# Edits to a minibinder directed at a tetracycline repressor-like domain

The target was a tetracycline repressor-like C-terminal domain-containing protein from Actinomycetes, and the sequence used may represent a single domain of it. The binder was a 78-residue minibinder.

Target sequence: MTRYLEALYHFLTRSHAGAAYRALLGEAQHDPEIAALLAGRDILGDTARAVVSRVAPGADPDRATGLLIGPMFFWVLSGRDPARLDPPDLARIFLAEVSPGKTACG

Starting binder sequence: MSKKEKKEKKADKRLRIKLILVYIHSQYLKYFMEDDPELREKFFSAIEEVSSRDLSDEEYLETLLDEFYDIMMAMVAQ

Predicted structure:
């Protein structure tokens, strides 16, 4: 889990391909053709969904995906300092939330 | 301004976006191939196989995109 989030973090924040992906997400907001191309094969979103389905099979995969990667995407896309993100801490928080013994944490 | 020029620019834009998506998929896979020789073998075998086909530029990119996506999905499902 932690290594997955660190790979995603470094891809999104340090790579030219990550910058291209973020730019395409922005374009998809007003370009239906780009939105359709991303919706068909969104490797970042779809891999996250597959990872959460494997790690937390009892959880709703769409909700759990948003919980896992949502804070990272929000920070990066909103122009906040990505250096303030802590992928190990995000992994720990996610795993605590989706643990089978934690069904009533409010 | 011409209808032909607008259609060509739209088709060129679509091809460029597919190229960028192939680049994004390959670079994301790179973060998982570093210590995984089997994944690296699948990646390059897919490129070789698709490159051996008689495909248009757009068909080539679309097929690579499908192959890289499928490789990643299979890997994370393990």
């Amino acid at each position: 889990m932690t290594r997955y989030l660190e790979a995603l973090y470094h891809f999104l924040t340090r790579s030219h391909a990550g910058a291209a992906y973020r730019a395409l997400l922005g374009e998809a907001q007003h370009d239906p053709e780009i939105a359709a191309l991303l919706a068909g094969r969104d490797i970042l979103g779809d891999t996250a969904r597959a990872v959460v389905s494997r790690v937390a099979p009892g959880a709703d995969p769409d909700r759990a995906t948003g919980l896992l990667i949502g804070p990272m995407f929000f920070w990066v896309l909103s122009g906040r300092d990505p250096a303030r993100l802590d992928p190990p801490d995000l992994a720990r928080i996610f795993l605590a939330e989706v643990s089978p013994g934690k069904t009533a944490c409010g | 301004m011409s209808k032909k020029e607008k259609k060509e620019k739209k088709a060129d834009k679509r091809l460029r976006i597919k190229l960028i998506l192939v680049y994004i998929h390959s670079q994301y896979l790179k973060y998982f191939m570093e210590d995984d020789p089997e994944l690296r073998e699948k990646f390059f075998s897919a490129i070789e196989e698709v490159s051996s086909r008689d495909l248009s530029d757009e068909e080539y990119l679309e097929t690579l995109l499908d192959e890289f996506y499928d490789i990643m999905m299979a890997m994370v499902a393990q």

The site was largely helical. Its nonpolar residues included Leu8, Phe11, Ala17, Ala20, Leu24, Ile34, Leu37, Ile43 and Leu44, and its charged residues included Glu27, Asp31, Glu33, Arg41, Asp46 and Arg54. The binder faced this surface with its first and third helices.

All structures and binding outcomes described here were computed, and none was measured. In each round, a script edited the best binder so far, termed the reference, and the result was compared with it.

## Round 1: Arginine 14 to isoleucine

The predicted effect on binding of changing arginine 14 to isoleucine, in helix 1, was positive. Arg14 had formed a salt bridge with target Glu33, which the isoleucine only grazed. However, binder Lys10 and Lys13 both gained salt bridges to Glu33, suggesting that neighbouring lysines could satisfy this charge without the arginine. The edit was carried forward.

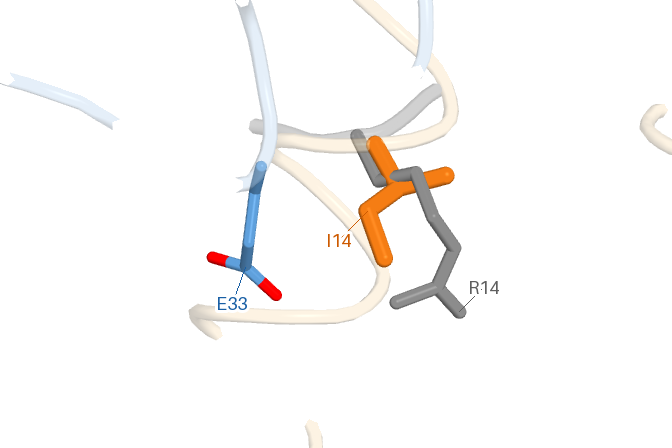
Arginine 14 to isoleucine beside target Glu33, with the old side chain in gray, the new one in orange and the target in blue. Throughout, dashed lines are the polar contacts of just the one model drawn; a bond that most other predictions lack is treated as absent in the text.

## Round 2: Aspartate 66 to phenylalanine

Aspartate 66 to phenylalanine, in helix 3, counted as a loss for predicted binding. A salt bridge with target Arg41 gave way to a marginal contact with Gly40. Arg41 also lost its packing against binder Tyr69 and lay near the like charge of binder Lys18. An aromatic ring probably could not replace the carboxylate as a partner for this arginine, and Asp66 was retained.

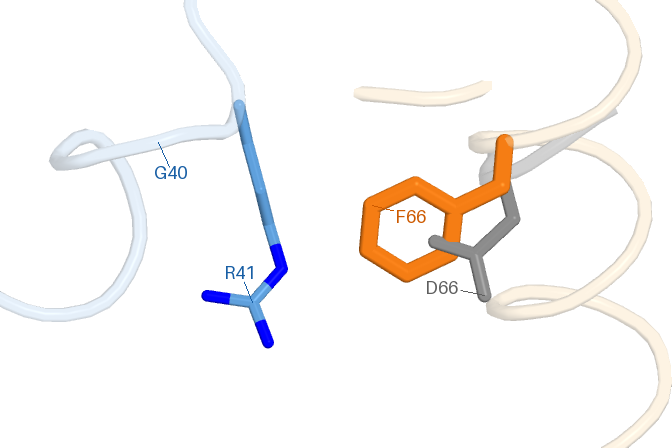
Aspartate 66 to phenylalanine, with target Gly40 and Arg41.

## Round 3: Tyrosine 23 to tryptophan

With tyrosine 23 changed to tryptophan, binding was expected to remain about the same. The tyrosine, in helix 1, had rested against target Ala17, and the larger indole reached His16 as well. This extra contact apparently added little, and the reference stood.

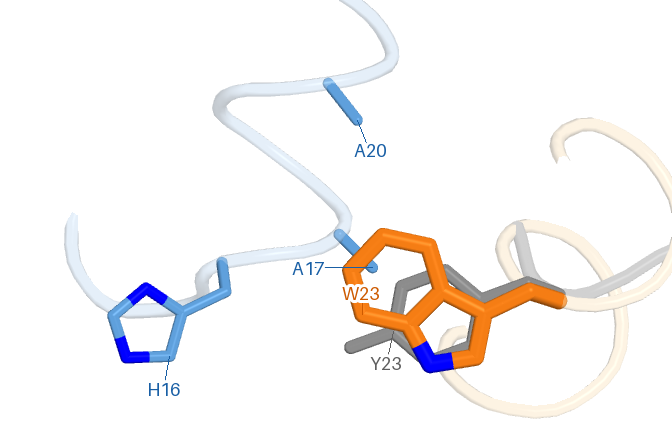
Tyrosine 23 to tryptophan, with target His16, Ala17 and Ala20.

## Round 4: Alanine 77 to serine

Alanine 77 to serine, at the end of helix 3, had a negative effect on modelled binding. Both residues only brushed target Arg54, but packing was lost elsewhere, between binder Leu21, Tyr69 and Val76 and target Leu37, Arg41 and Ala50, respectively. Serine's lower helix propensity may have contributed. The edit was discarded.

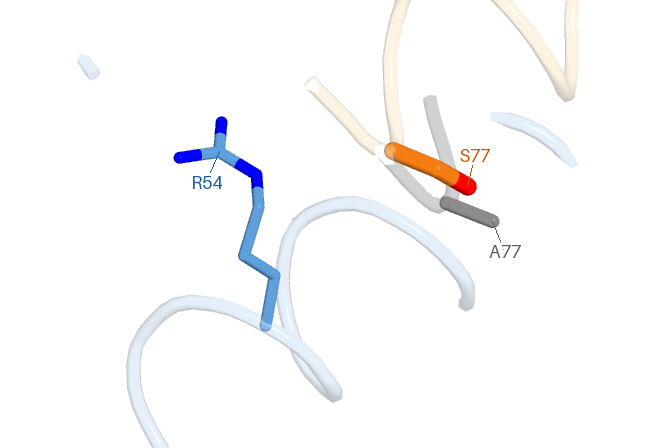
Alanine 77 to serine, with target Arg54.

## Round 5: Tyrosine 31 to glutamate

Tyrosine 31 to glutamate, in helix 1, could be called neutral for predicted binding. The tyrosine had lain against target His10 and Phe11, whereas glutamate contacted only Phe11. Neither the aromatic ring nor the His10 contact therefore seemed essential. The reference kept Tyr31.

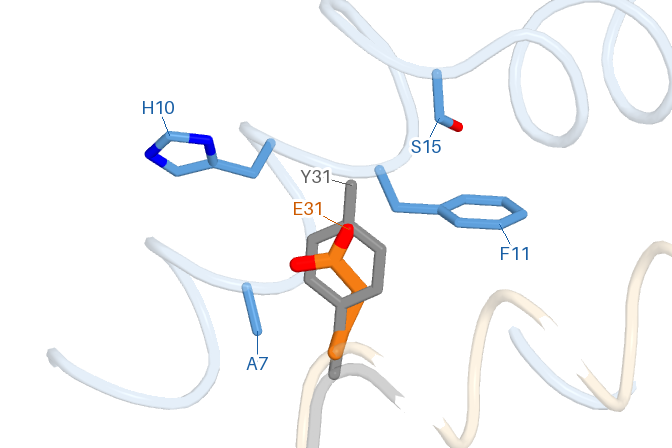
Tyrosine 31 to glutamate, with target Ala7, His10, Phe11 and Ser15.

## Round 6: Edits at Tyr23, Tyr31, Phe32 and Met72

When tyrosine 23 to glutamine, tyrosine 31 to phenylalanine, phenylalanine 32 to leucine and methionine 72 to glutamate were combined, binding was predicted to be compromised. In helix 1, Gln23 and Leu32 scarcely reached target Ala17 and Ala7, against which their aromatic predecessors had packed, although Phe31 added a contact with target Ser15. In helix 3, Glu72 remained against target Ile43, bringing a charge to a nonpolar neighbour.

Binder Leu21 also lost its packing against target Leu24 and Leu37, and binder His25 lost its hydrogen bond to the target's Arg41 backbone. Poorer nonpolar packing was a plausible cause, but no single edit could be blamed. None was kept.

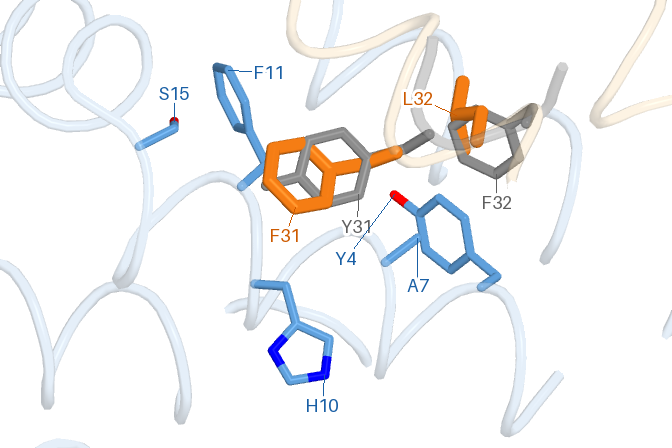
Tyrosine 31 to phenylalanine and phenylalanine 32 to leucine, with target Tyr4, Ala7, His10, Phe11 and Ser15.

## Round 7: Edits at Ile20, Tyr31, Asp66 and Met72

The joint effect of isoleucine 20 to leucine, tyrosine 31 to phenylalanine, aspartate 66 to asparagine and methionine 72 to tyrosine on computed binding was strongly negative. Leu20 kept target Leu24 and added Ala20, while Phe31 preserved the tyrosine's contacts. Asn66 reduced the salt bridge with target Arg41 to a hydrogen bond. Tyr72 gained packing and a hydrogen bond with target Thr47, but adjacent binder Met73 lost contact with Asp46 and Thr47.

The missing charge and disturbed packing along helix 3 may have outweighed the gains, although the contributions were not separated. The reference was unchanged.

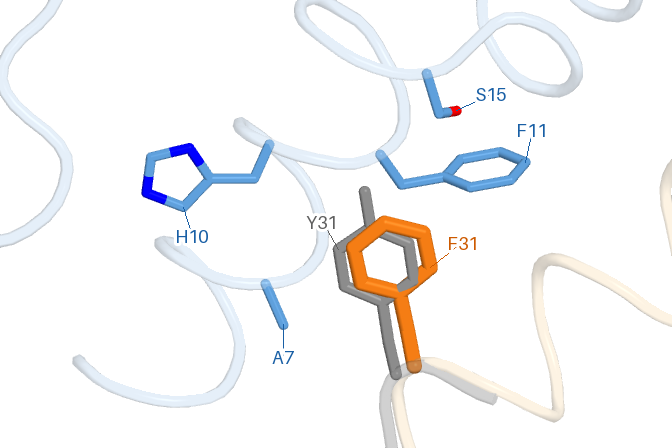
Tyrosine 31 to phenylalanine, with target Ala7, His10, Phe11 and Ser15.

## Round 8: Tyrosine 31 to leucine

Tyrosine 31 to leucine amounted to neither a gain nor a loss for predicted binding. Leucine kept the contact with target Phe11 and exchanged His10 for Ala7. Together with the glutamate result, this suggested a tolerant position from which quite different side chains could reach Phe11. The edit was not adopted.

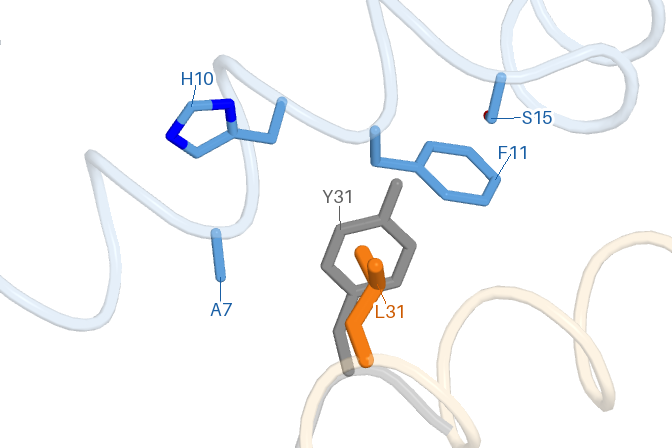
Tyrosine 31 to leucine, with target Ala7, His10, Phe11 and Ser15.

## Round 9: Isoleucine 24 to phenylalanine

With isoleucine 24 changed to phenylalanine, binding was expected to be severely compromised. The isoleucine, in helix 1, had fitted against target Ala20 and Tyr21. The edited binder could not be placed reliably on the target, so its contacts were unknown. One possibility was that the rigid ring was too large for the space between the helices. Ile24 was retained.

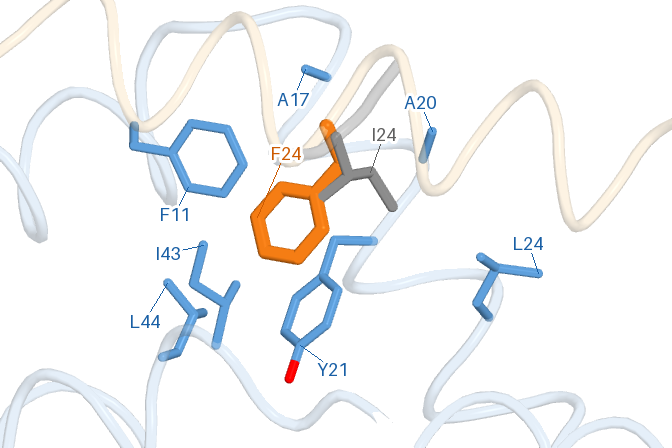
Isoleucine 24 to phenylalanine, with target residues including Ala17, Ala20, Tyr21 and Leu24.

## Round 10: Edits at Lys13, Tyr28, Asp66 and Met72

Lysine 13 to glutamate, tyrosine 28 to serine, aspartate 66 to leucine and methionine 72 to glutamine together had a large negative effect on predicted binding. In helix 1, Lys13 had formed salt bridges with target Asp31 and Glu33, whereas Glu13 placed a like charge near Asp31. Ser28 retained target Phe11 and Ile43 but lost the tyrosine's contacts with Leu8, Leu44 and Thr47. In helix 3, Leu66 gave up the salt bridge to target Arg41, while Gln72 stayed against Ile43 and added a hydrogen bond to Thr47.

Both charge pairing and nonpolar burial appeared to suffer, in unknown proportions. The set was discarded.

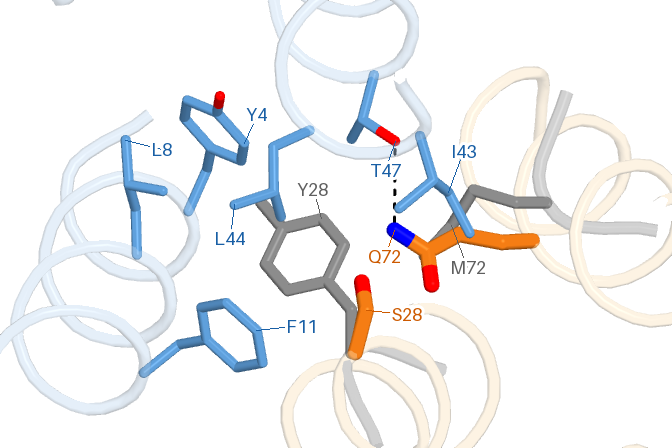
Tyrosine 28 to serine and methionine 72 to glutamine, with target Tyr4, Leu8, Phe11, Ile43, Leu44 and Thr47.

## Round 11: Isoleucine 20 to tyrosine

Isoleucine 20 to tyrosine, in helix 1, counted as a heavy loss for modelled binding. Isoleucine had packed against target Leu24, which tyrosine hardly reached despite its size, and binder Tyr69 lost its packing against target Arg41. The long, flat side chain probably suited this spot less well than a compact aliphatic one. The reference stood.

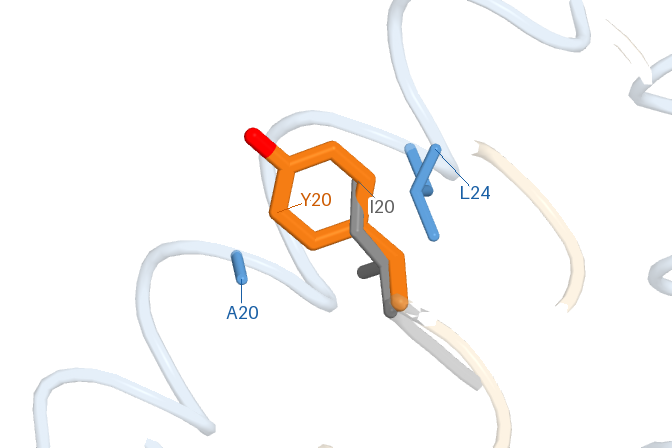
Isoleucine 20 to tyrosine, with target Ala20 and Leu24.

## Round 12: Alanine 77 to aspartate

When alanine 77 was changed to aspartate, binding was predicted to weaken. Like alanine, aspartate made only glancing contact with target Arg54, and no salt bridge formed. Binder Tyr28 lost contact with target Thr47, but the local contacts did not explain the result. Since aspartate and serine both favor helices less than alanine does, a conformational cost would fit both edits. Ala77 was retained.

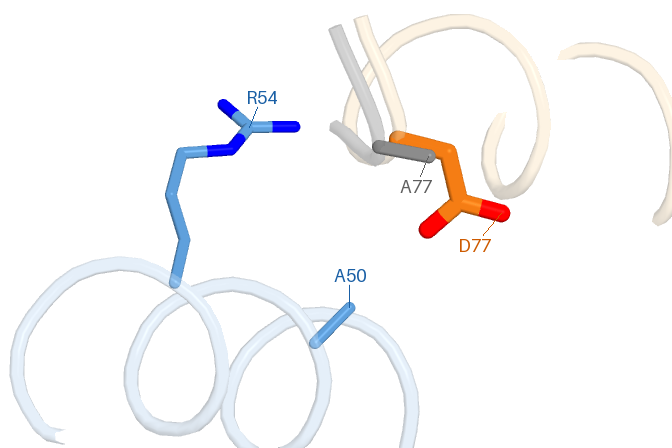
Alanine 77 to aspartate, with target Ala50 and Arg54.

## Round 13: Valine 76 to alanine

The computed effect on binding of valine 76 to alanine, in helix 3, was positive. Alanine gave up the valine's packing against target Ala50 and Val51 and kept the backbone hydrogen bond to Arg54. The contacts thus did not account for the gain, which may have reflected alanine's greater helix propensity relative to β-branched valine. This design, which also carried Ile14, became the reference.

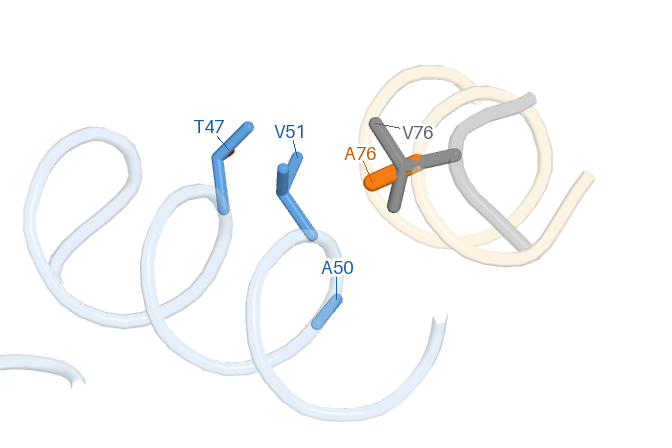
Valine 76 to alanine, with target Thr47, Ala50 and Val51.

## Round 14: Edits at Tyr28, Leu65, Tyr69 and Met72

Tyrosine 28 to valine, leucine 65 to alanine, tyrosine 69 to glutamine and methionine 72 to tryptophan amounted to a major loss for predicted binding. In the reference, Tyr28 had covered the nonpolar patch around target Phe11, and Met72 had lain against target Ile43 and Thr47. Leu65 and Tyr69 had both packed against target Arg41, with Tyr69 also hydrogen bonding to Asp46.

No dependable bound arrangement emerged for the variant. Shrinking three interface side chains while enlarging another may have spoiled the fit, but the cause could not be assigned. The edits were dropped.

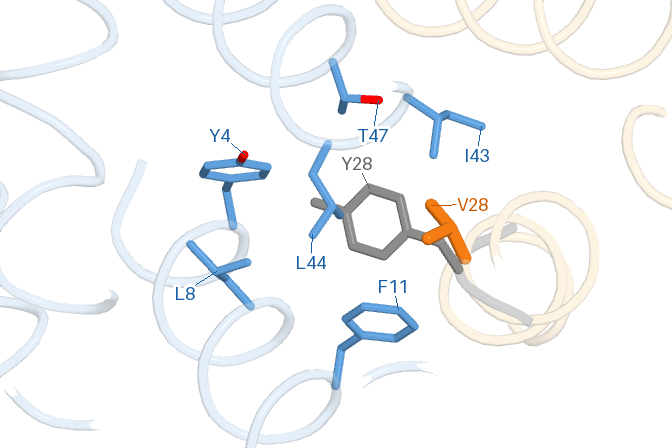
Tyrosine 28 to valine, with target Tyr4, Leu8, Phe11, Ile43, Leu44 and Thr47.

## Round 15: Isoleucine 17 to alanine

With isoleucine 17 changed to alanine, binding was expected to be much weaker. The isoleucine, in helix 1, had packed against target Ile34 and Leu37, whereas alanine merely skimmed Leu24 and Leu37. Farther along, binder His25 lost its hydrogen bond to the target's Arg41 backbone, and binder Tyr28 lost target Leu8. The bulk of Ile17 therefore seemed to help seat the whole helix, and it was retained.

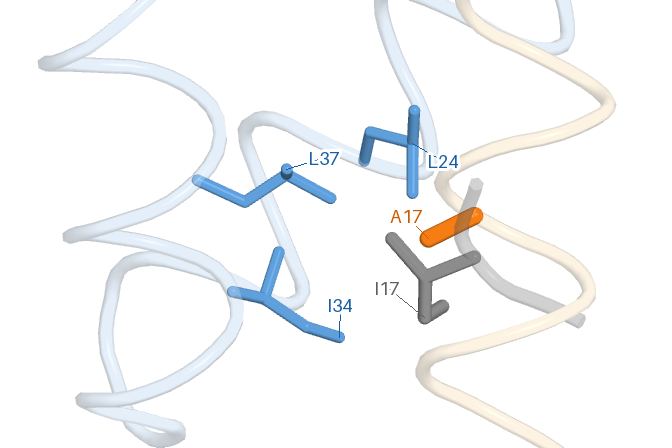
Isoleucine 17 to alanine, with target Leu24, Ile34 and Leu37.

## Round 16: Edits at Lys10, Tyr23, Tyr28 and Leu65

The combined effect of lysine 10 to arginine, tyrosine 23 to phenylalanine, tyrosine 28 to tryptophan and leucine 65 to isoleucine on predicted binding was positive. In helix 1, Arg10 kept the salt bridge with target Glu33 and added one with Asp31, while binder Lys13 exchanged Glu33 for Glu27. Phe23 reached target His16 as well as Ala17. Trp28 preserved the tyrosine's contacts, extended to target Tyr4 and Ala7, and formed a hydrogen bond with Thr47. In helix 3, Ile65 rested against target Arg41 as leucine had.

An indole offers a broad nonpolar face and a hydrogen bond donor, and a guanidinium group can span neighbouring carboxylates. Either may have helped, but none of these edits was tested alone. All four were kept.

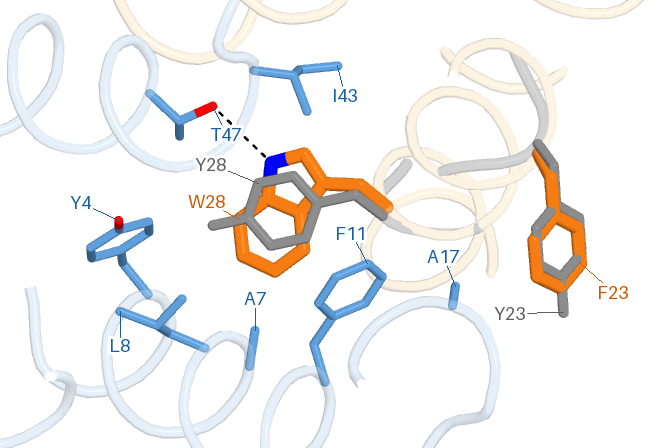
Tyrosine 28 to tryptophan and tyrosine 23 to phenylalanine, with target Tyr4, Ala7, Leu8, Phe11, Ala17, Ile43 and Thr47.

## The final design and the preferences of the site

The best design was that of round 16, which differed from the start by Arg10, Ile14, Phe23, Trp28, Ile65 and Ala76. Its predicted binding was far better than that of the starting binder, and its interface was modelled with confidence.

Final binder sequence: MSKKEKKEKRADKILRIKLILVFIHSQWLKYFMEDDPELREKFFSAIEEVSSRDLSDEEYLETLIDEFYDIMMAMAAQ

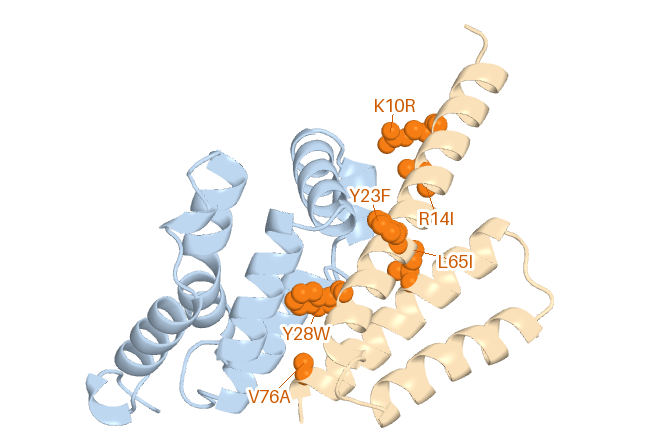
The final complex, with the target in pale blue, the binder in pale orange and side chains differing from the start as orange spheres.

The predictions favored a closely fitted nonpolar face on binder helix 1. Isoleucine was preferred at positions 17, 20 and 24, where single edits that shrank the first or placed an aromatic ring at either of the others were very costly. A large aromatic residue at position 28 appeared to suit the patch around target Leu8, Phe11, Ile43 and Leu44, although that evidence came only from combined edits. Positions 23 and 31 were more permissive, the former accepting other aromatic residues and the latter leucine or glutamate.

Around this face, the predictions favored complementary charges: basic residues at binder positions 10 and 13 for target Glu27, Asp31 and Glu33, and aspartate at position 66 for target Arg41, which binder His25, Glu62, Ile65 and Tyr69 also engaged. Position 14 nevertheless fared better with isoleucine than with arginine, and alanine was preferred at positions 76 and 77. The changes to avoid, on these predictions, were reshaping the isoleucines of the nonpolar face, removing the charge at position 66, placing serine or aspartate at position 77 and, less certainly, shrinking residue 28 or making residue 13 acidic.